# Side-chain changes in a nanobody designed against a PadR protein

The target was a transcription regulator PadR N-terminal domain-containing protein from Actinomycetes.

Target sequence: MQPLPMITPAVVDVIEALMADLDPRWAMEIVKASGRSPGTVYLVLDRLERSGWVVSTWEDDFVREGPRRRLYRLKGDALPAARRAVAKPAVAQDPMSRPLPHPGV

Starting nanobody, numbered sequentially along the chain: EVQLLESGGGEVQPGGSLRLSCAASGFDFDWYALSWYRQAPGKQREWVSTISYIGTTYYAESVKGRFTISRDNAKNTLYLQMSSLRAEDTAVYYCAKRPLYYRSSGGLKGGFNYWGQGTLVTVKP

Predicted starting complex, target first:
């Protein structure tokens, strides 16, 4: 798997949705769980799949009527990075450790 | 063909430990959540523990803190480490797998679990 060039809030929300469930999910379940638009979810999933964080497969043939849906899961070797991406930074919340120049910016 | 083969059951004294194994074949193990169930004589089969496809673990309240579910995807094997065993833990233990699909209220009736043959755990009085 390759590092992502940018881990946006949308990417984090999709990763959280993929980690929250017992089973791999199809895109509309990820939309509901992440709160992101379907277009955003498909773009994020495509990015994650091209970078090797996510793999996809078709659901089993016998489980429901209608066209089979594509399911997505995190790859095992992406899990450490995925966990870091969804973790909140604890250090960035201390404004007293880094005084900044005042006004003008 | 999906196969789930449980092993590691036996007799143990109260407070003792056992480790159950479930060797899986006939499917791509990494894609599936896996569970342990148990059935005591004269009782309905009850859920014990589940591990998600990414390794997140869930436990019935009656076993939380005493049992540990784990998976080894390289060996296609599910485990249940049982400790602090009690007489009420006596049961046949089953490993289970669900079909790979999302669930909605409108499709086929429920997912069909695939079950192993079970392994007997007896905690002596």
């Amino acid at each position: 798997m390759q590092p992502l060039p940018m881990i946006t809030p949308a990417v984090v929300d999709v990763i959280e949705a993929l980690m929250a469930d017992l089973d791999p999910r199809w895109a509309m379940e990820i939309v509901k769980a992440s709160g992101r638009s379907p277009g955003t979810v498909y773009l994020v999933l495509d990015r994650l799949e091209r970078s090797g964080w996510v793999v996809s497969t078709w659901e089993d043939d016998f489980v429901r009527e209608g066209p089979r849906r594509r399911l997505y899961r995190l790859k095992g070797d992406a899990l450490p990075a995925a966990r870091r991406a969804v973790a909140k930074p604890a250090v960035a919340q201390d404004p007293m450790s880094r005084p900044l120049p005042h006004p003008g910016v | 063909e999906v196969q789930l083969l449980e092993s590691g059951g036996g007799e143990v004294q109260p407070g003792g430990s056992l480790r159950l194994s479930c060797a899986a074949s006939g499917f791509d193990f990494d894609w599936y959540a896996l569970s342990w169930y148990r059935q005591a004589p004269g009782k309905q089969r009850e859920w014990v523990s589940t591990i998600s496809y990414i390794g997140t673990t869930y436990y019935a309240e009656s076993v939380k803190g005493r049992f540990t579910i784990s998976r080894d995807n390289a060996k296609n094997t599910l485990y249940l480490q049982m400790s602090s065993l009690r007489a009420e833990d006596t049961a046949v233990y089953y490993c289970a797998k669900r079909p790979l699909y999302y669930r909605s209220s409108g499709g086929l009736k429920g997912g069909f679990n695939y079950w192993g043959q079970g392994t007997l755990v007896t905690v002596k009085p």

Every structure and binding outcome below is a prediction from a modelled interface, and none was measured.

## Candidate 1

With binder isoleucine 54 changed to valine and arginine 103 to serine, the nanobody was predicted to bind about as before. In CDR2, Val54 kept isoleucine's contacts with target Met19 and Leu79 and its backbone hydrogen bond to Arg83, suggesting that a smaller hydrophobic group sufficed. In CDR3, Ser103 gave up only a glancing contact with target Glu29. The starting design remained the reference, the best design so far and the basis for the next candidate.

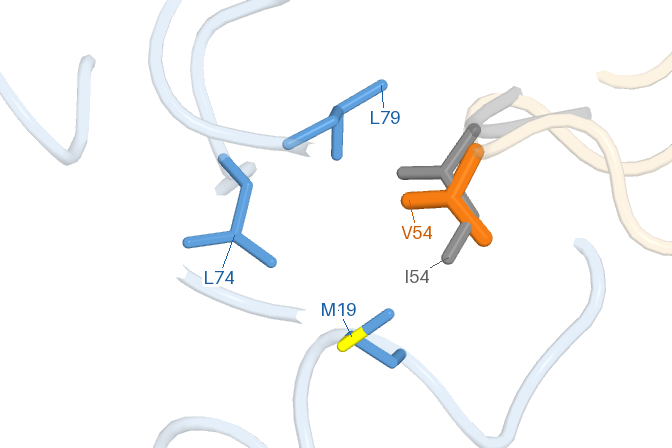
Isoleucine 54 to valine, with the old side chain gray, the new one orange and target Met19, Leu74 and Leu79 blue. Throughout, dashed lines are the polar contacts of just the one model drawn; the discussion ignores those that don't recur across predictions.

## Candidate 2

Predicted affinity for the isoleucine 54 to threonine variant went down. Ile54 had rested against target Met19 and Leu79, whereas the variant could not be placed reliably. Threonine resembles valine in shape, so its hydroxyl was the likely problem on this nonpolar patch. The reference kept isoleucine.

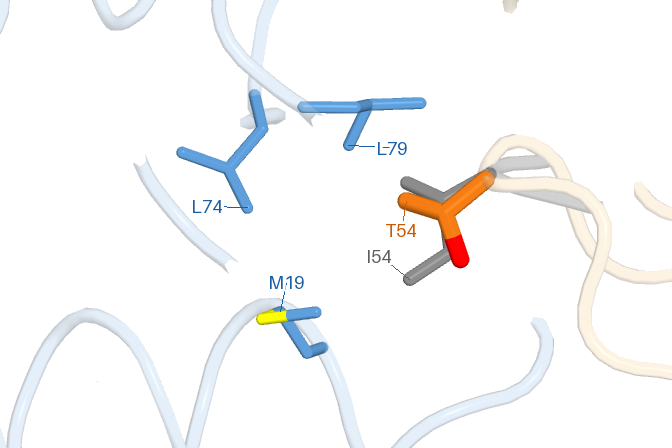
Isoleucine 54 to threonine, overlaid on the reference pose near target Met19, Leu74 and Leu79.

## Candidate 3

As for tryptophan 31 to phenylalanine with threonine 56 to serine, the binder ended up with worse predicted binding. Trp31 in CDR1 had covered target Pro24, Val55, Ser56, Thr57 and Arg73, while binder Thr56 in CDR2 only grazed target Met19. No dependable complex emerged. The smaller ring was the likelier cause, although this pair could not establish that. Neither change was kept.

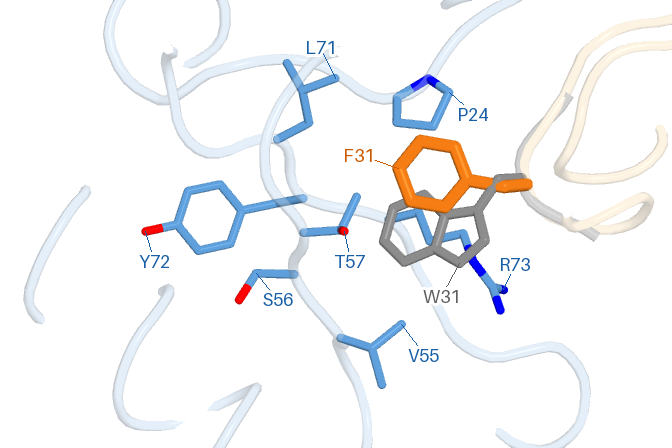
Tryptophan 31 to phenylalanine, overlaid on the reference pose near target Pro24, Val55, Thr57 and Arg73.

## Candidate 4

For predicted binding, leucine 100 to tryptophan was harmful. Leu100 in CDR3 had touched target Pro24 while its backbone hydrogen-bonded to target Asp60. The variant's position was uncertain, but a bulky indole may have left too little room for that close backbone pairing. Leucine stayed.

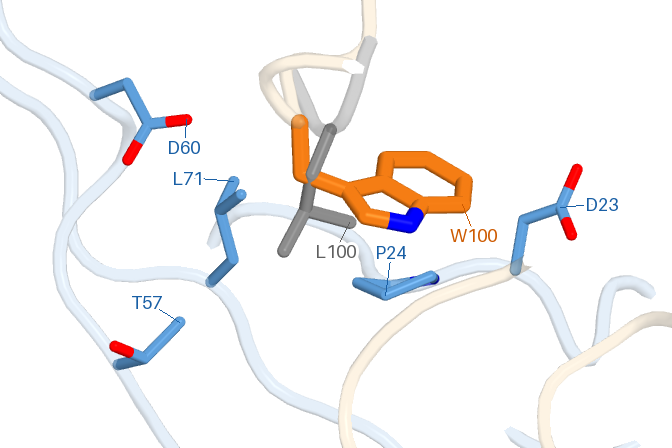
Leucine 100 to tryptophan, beside target Pro24, Asp60 and Leu71.

## Candidate 5

Once aspartate 30 was changed to lysine and tyrosine 114 to serine, the binder was predicted to hold the target more loosely. Asp30 in CDR1 had lain just within reach of target Arg73, and Tyr114 in CDR3 had no lasting target contact. The variant lacked a reliable pose. Lysine may have repelled the arginine, or losing Tyr114 may have unsettled the binder's own loop. Both changes were dropped.

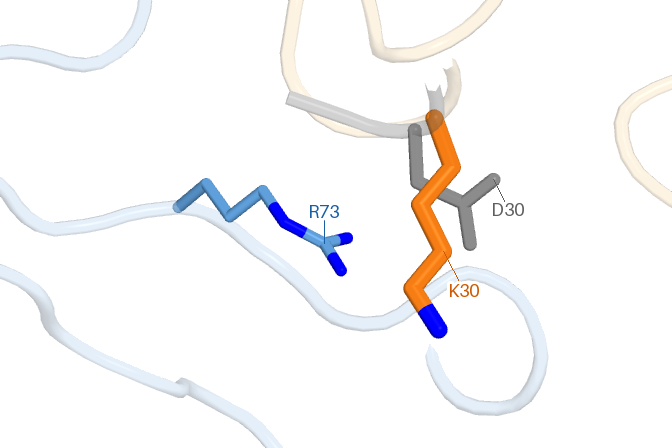
Aspartate 30 to lysine, overlaid on the reference pose near target Arg73.

## Candidate 6

Predicted affinity for serine 52 to aspartate with glycine 107 to tyrosine fell. Ser52 in CDR2 had sat against target Leu22, while Gly107 in CDR3 made no consistent contact. With no clear placement for the variant, a charge beside the leucine and a loss of loop flexibility were both plausible causes. The reference was unchanged.

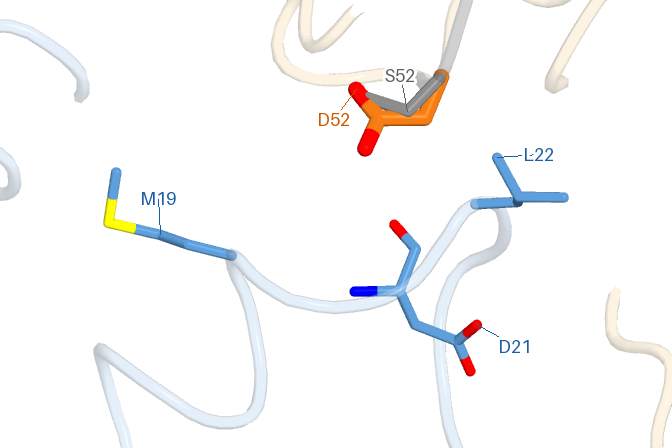
Serine 52 to aspartate, overlaid on the reference pose near target Met19, Asp21 and Leu22.

## Candidate 7

With tryptophan 31 to phenylalanine alone, the binder ended up binding worse in the prediction. It had no trustworthy pose, so this half of candidate 3 was enough to do harm. Phenylalanine probably could not span the surface that the larger indole covered, from target Pro24 to the strand residues Val55, Thr57 and Arg73. Trp31 was retained.

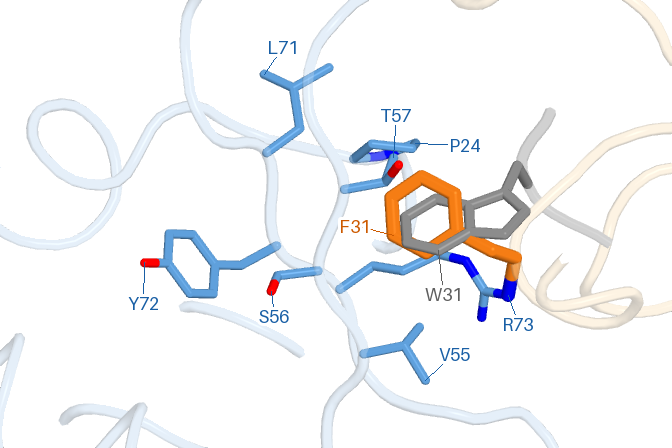
Tryptophan 31 to phenylalanine, beside target Pro24, Val55, Ser56, Thr57 and Arg73.

## Candidate 8

Changing aspartate 30 to tyrosine was harmful to modelled binding. Binder Asp30 had only brushed target Arg73, and the variant gave no firm pose, so contacts alone explained little. Both replacements tried here removed a negative charge, which suggested that attraction to the arginine mattered even without close contact. Aspartate stayed.

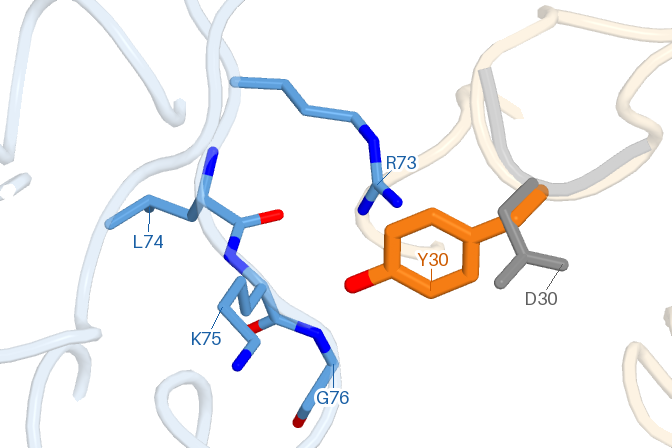
Aspartate 30 to tyrosine, overlaid on the reference pose near target Arg73, Leu74, Lys75 and Gly76.

## Candidate 9

Once tyrosine 101 was changed to methionine and tyrosine 102 to phenylalanine, the binder was predicted to bind more tightly. In CDR3, Met101 kept the contact with target Val63. Phe102 stayed against target Arg64 and Arg69, exchanged Glu29 for Trp26 and gained a backbone hydrogen bond to Glu59. Elsewhere, binder Tyr32 gained a hydrogen bond to target Asp60, and binder Leu108 traded target Val63 for Leu22.

The less polar side chains may have let the loop settle better, though neither change could be credited alone. This candidate became the reference.

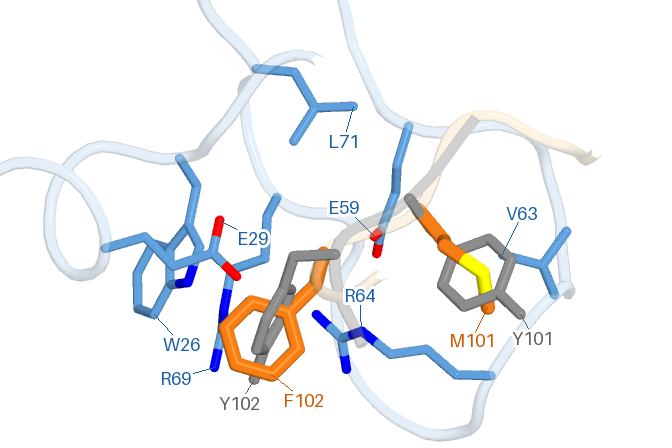
Tyrosine 101 to methionine and tyrosine 102 to phenylalanine, beside target Trp26, Glu59, Val63, Arg64 and Arg69.

## Candidate 10

Predicted affinity for tryptophan 31 to phenylalanine with methionine 101 to tyrosine dropped steeply. The changes affected the broad Trp31 contact and the residue facing target Val63, and no convincing complex resulted. Phenylalanine had already been unfavorable alone, and any added cost of restoring tyrosine could not be separated. Candidate 9 remained the reference.

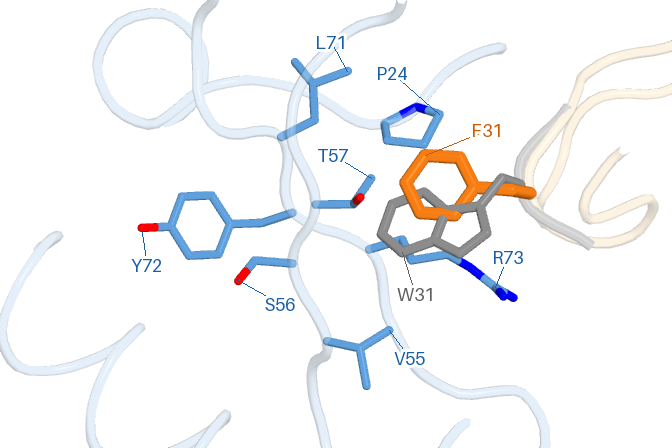
Tryptophan 31 to phenylalanine, overlaid on the reference pose near target Pro24, Val55, Thr57 and Arg73.

## Candidate 11

As for tryptophan 31 to tyrosine with serine 52 to threonine, predicted binding ended up far worse. The variant could not be positioned with confidence. Tyrosine probably covered less of the surface around target Pro24 and Arg73, while threonine's extra methyl may have crowded target Leu22. Neither change was carried forward.

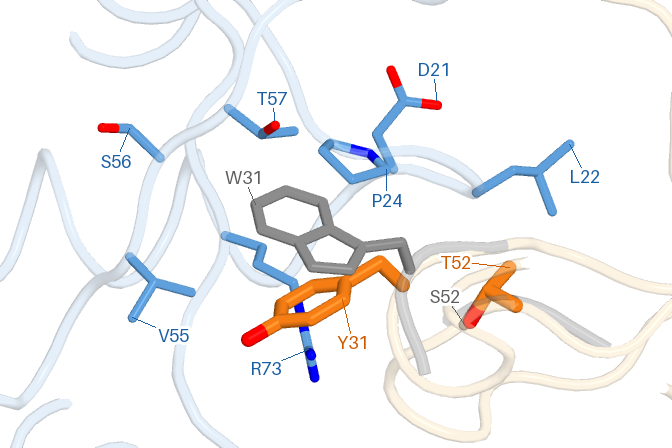
Tryptophan 31 to tyrosine and serine 52 to threonine, overlaid on the reference pose near target Leu22, Pro24, Val55 and Arg73.

## Candidate 12

For computed binding, tryptophan 31 to tyrosine with tyrosine 58 to arginine was very harmful. Tyr58 in CDR2 had leaned on target Leu22, a poor partner for a charged group, and position 31 again lost its large ring. Either could explain the result, and there was no reliable pose to inspect. The reference stood.

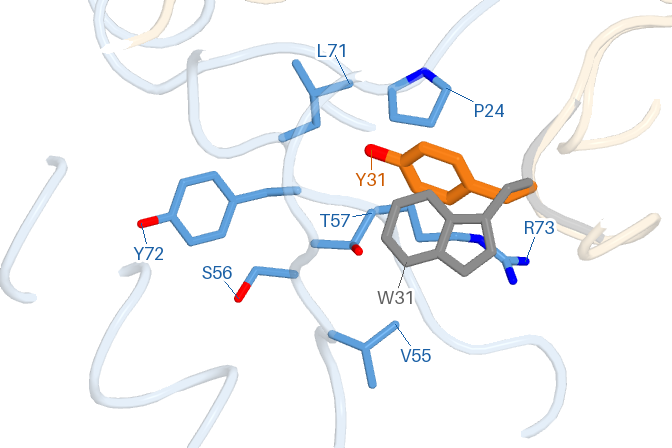
Tryptophan 31 to tyrosine, overlaid on the reference pose near target Pro24, Val55, Thr57 and Arg73.

## Candidate 13

Once tyrosine 53 was changed to tryptophan, the binder was expected to bind more tightly. This CDR2 residue kept its backbone pairing with target Leu22 and its contacts with Asp23, Pro24 and Arg73. It also reached target Leu74, and its side-chain hydrogen bond moved from the backbone of target Leu18 to that of Asp21.

The larger ring apparently outweighed two losses: binder Ala33 left target Leu22, and binder Ile54 lost its backbone hydrogen bond to target Arg83. This candidate became the reference.

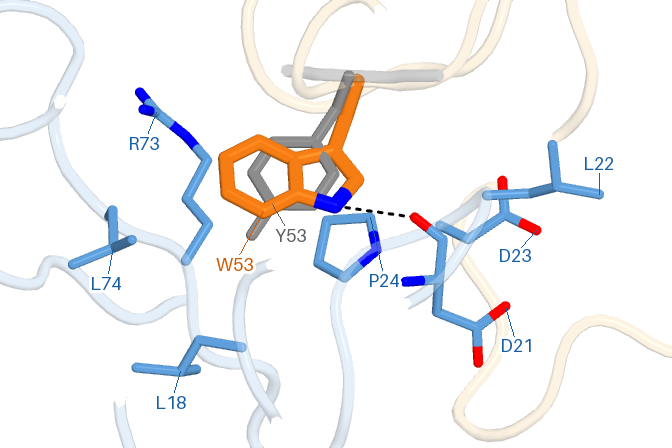
Tyrosine 53 to tryptophan, beside target Leu18, Asp21, Leu22, Pro24, Arg73 and Leu74.

## Candidate 14

Predicted affinity for tyrosine 58 to methionine with arginine 103 to histidine went down sharply. Binder Tyr58 had lain against target Leu22, and Arg103 had only skimmed target Glu29. The variant's placement was unresolved. Losing a flat ring, a positive charge near the glutamate, or both could have been responsible. Both changes were discarded.

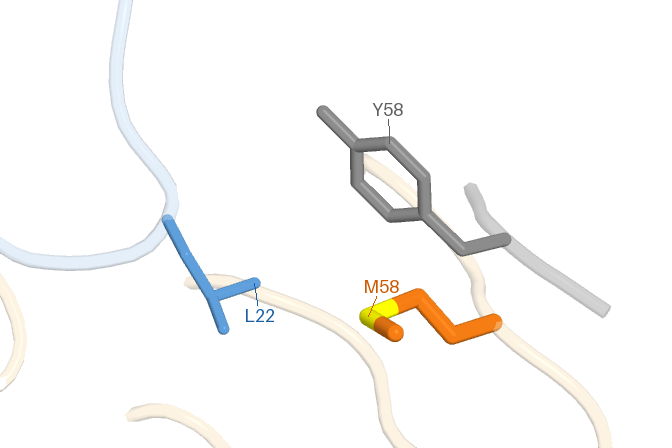
Tyrosine 58 to methionine, beside target Leu22.

## Candidate 15

With isoleucine 54 to tyrosine and leucine 100 to asparagine, the binder ended up with much worse predicted binding. Ile54 had contacted target Met19 and Leu79, and Leu100 had contacted target Pro24 and Leu71 while hydrogen-bonding to Asp60. No credible pose remained. Tyrosine may have been too large for the first site and asparagine too polar for the second. The reference was unchanged.

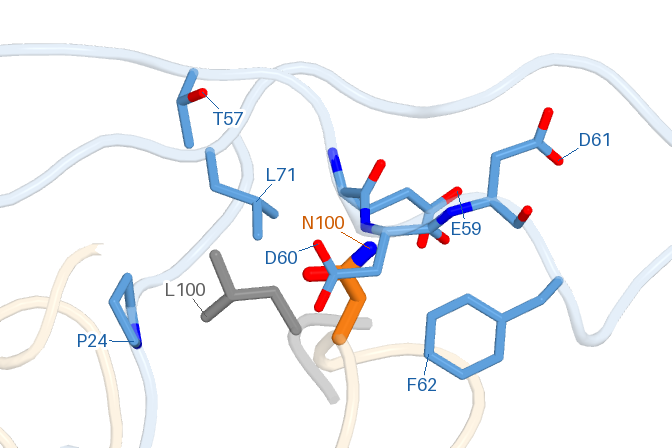
Leucine 100 to asparagine, overlaid on the reference pose near target Pro24, Asp60 and Leu71.

## Candidate 16

For predicted binding, methionine 101 to glycine was beneficial. The contact between Met101 and target Val63 gave way to a hydrogen bond from the glycine backbone to target Arg69. Binder Arg103 gained a hydrogen bond to the backbone of target Pro24, although it also approached the like charge of Arg69. Binder Phe102 lost its contacts with target Trp26, Glu59 and Arg64.

Glycine's flexibility may have allowed a more comfortable loop shape, since these mixed gains and losses did not clearly explain the outcome. This candidate became the reference.

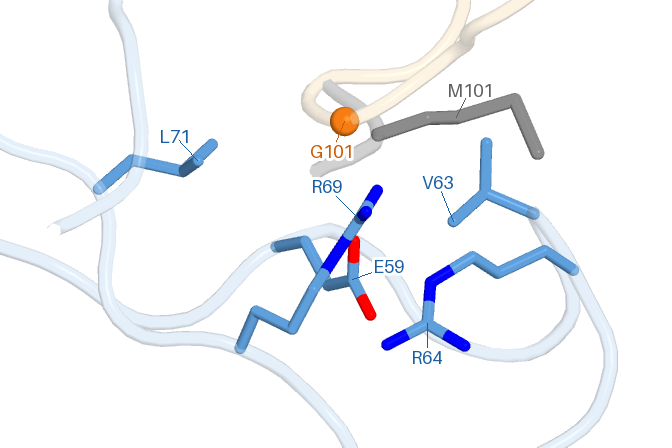
Methionine 101 to glycine, beside target Glu59, Val63, Arg64 and Arg69.

## Candidate 17

Once tyrosine 58 was changed to phenylalanine and leucine 100 to asparagine, the binder was predicted to bind more loosely. Phe58 still met target Leu22. Asn100 kept target Leu71 and a backbone hydrogen bond to Asp60, but lost Pro24 and the backbone-to-backbone pairing with Asp60.

Binder Pro99 gained contact with target Asp60, and binder Arg103 was no longer close to target Arg69, but these shifts did not compensate. The contacts pointed toward position 100 without isolating it. Neither change was kept.

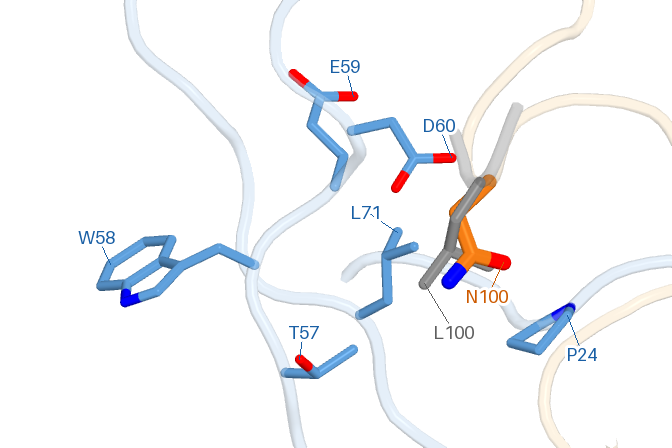
Leucine 100 to asparagine, beside target Pro24, Thr57, Asp60 and Leu71.

## Candidate 18

Predicted affinity for the phenylalanine 102 to tryptophan variant stayed about the same. By now binder Phe102 made only marginal contact with target Asp23 and Val63, and Trp102 merely grazed Val63. The larger ring apparently found little to engage, so phenylalanine stayed.

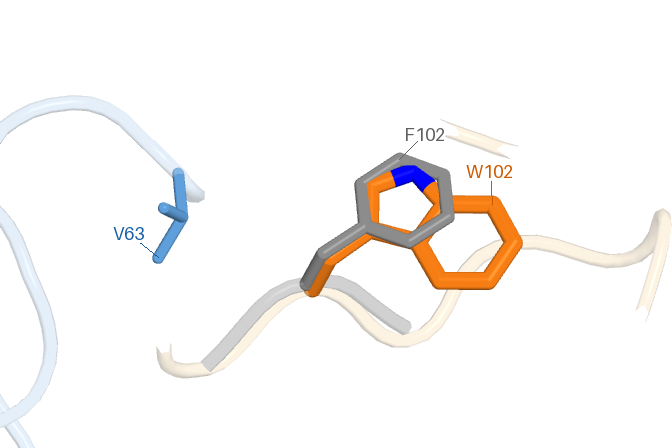
Phenylalanine 102 to tryptophan, beside target Val63.

## What the target wants from a binder

Candidate 16 was the best overall, carrying tyrosine 53 to tryptophan, tyrosine 101 to glycine and tyrosine 102 to phenylalanine. Its predicted binding was far better than that of the start, and confidence in its modelled interface was moderate.

Final sequence: EVQLLESGGGEVQPGGSLRLSCAASGFDFDWYALSWYRQAPGKQREWVSTISWIGTTYYAESVKGRFTISRDNAKNTLYLQMSSLRAEDTAVYYCAKRPLGFRSSGGLKGGFNYWGQGTLVTVKP

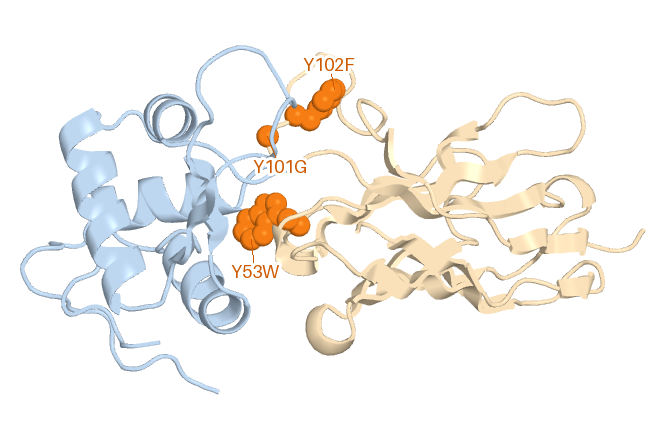
The final complex, with the target pale blue, the binder pale orange and the side chains that differ from the start as orange spheres.

The predictions favored tryptophan at binder positions 31 and 53, both against target Pro24 and Arg73. They also favored moderately sized aliphatic residues: isoleucine or valine at 54 against target Met19 and Leu79, and leucine at 100 against target Pro24 and Leu71. Backbone pairing joined binder Trp53 to target Leu22 and binder Leu100 to target Asp60. Glycine did best at 101, and beside it either phenylalanine or tryptophan served at 102.

Around this core, binder Asp30, Arg98 and Arg103 formed modelled salt bridges with target Arg73, Asp23 and Glu29, respectively, although Arg98 was never varied and Arg103 appeared dispensable in the starting design. Binder Ser52 and Tyr58 seemed worth keeping against target Leu22, but were only ever changed alongside other residues.

The predictions argued against a smaller ring at binder position 31, a polar group at 54, a bulky ring at 100 and loss of the negative charge at 30. Less certainly, because the evidence came from paired changes, they also disfavored a large ring at 54, asparagine at 100 and charged side chains facing target Leu22.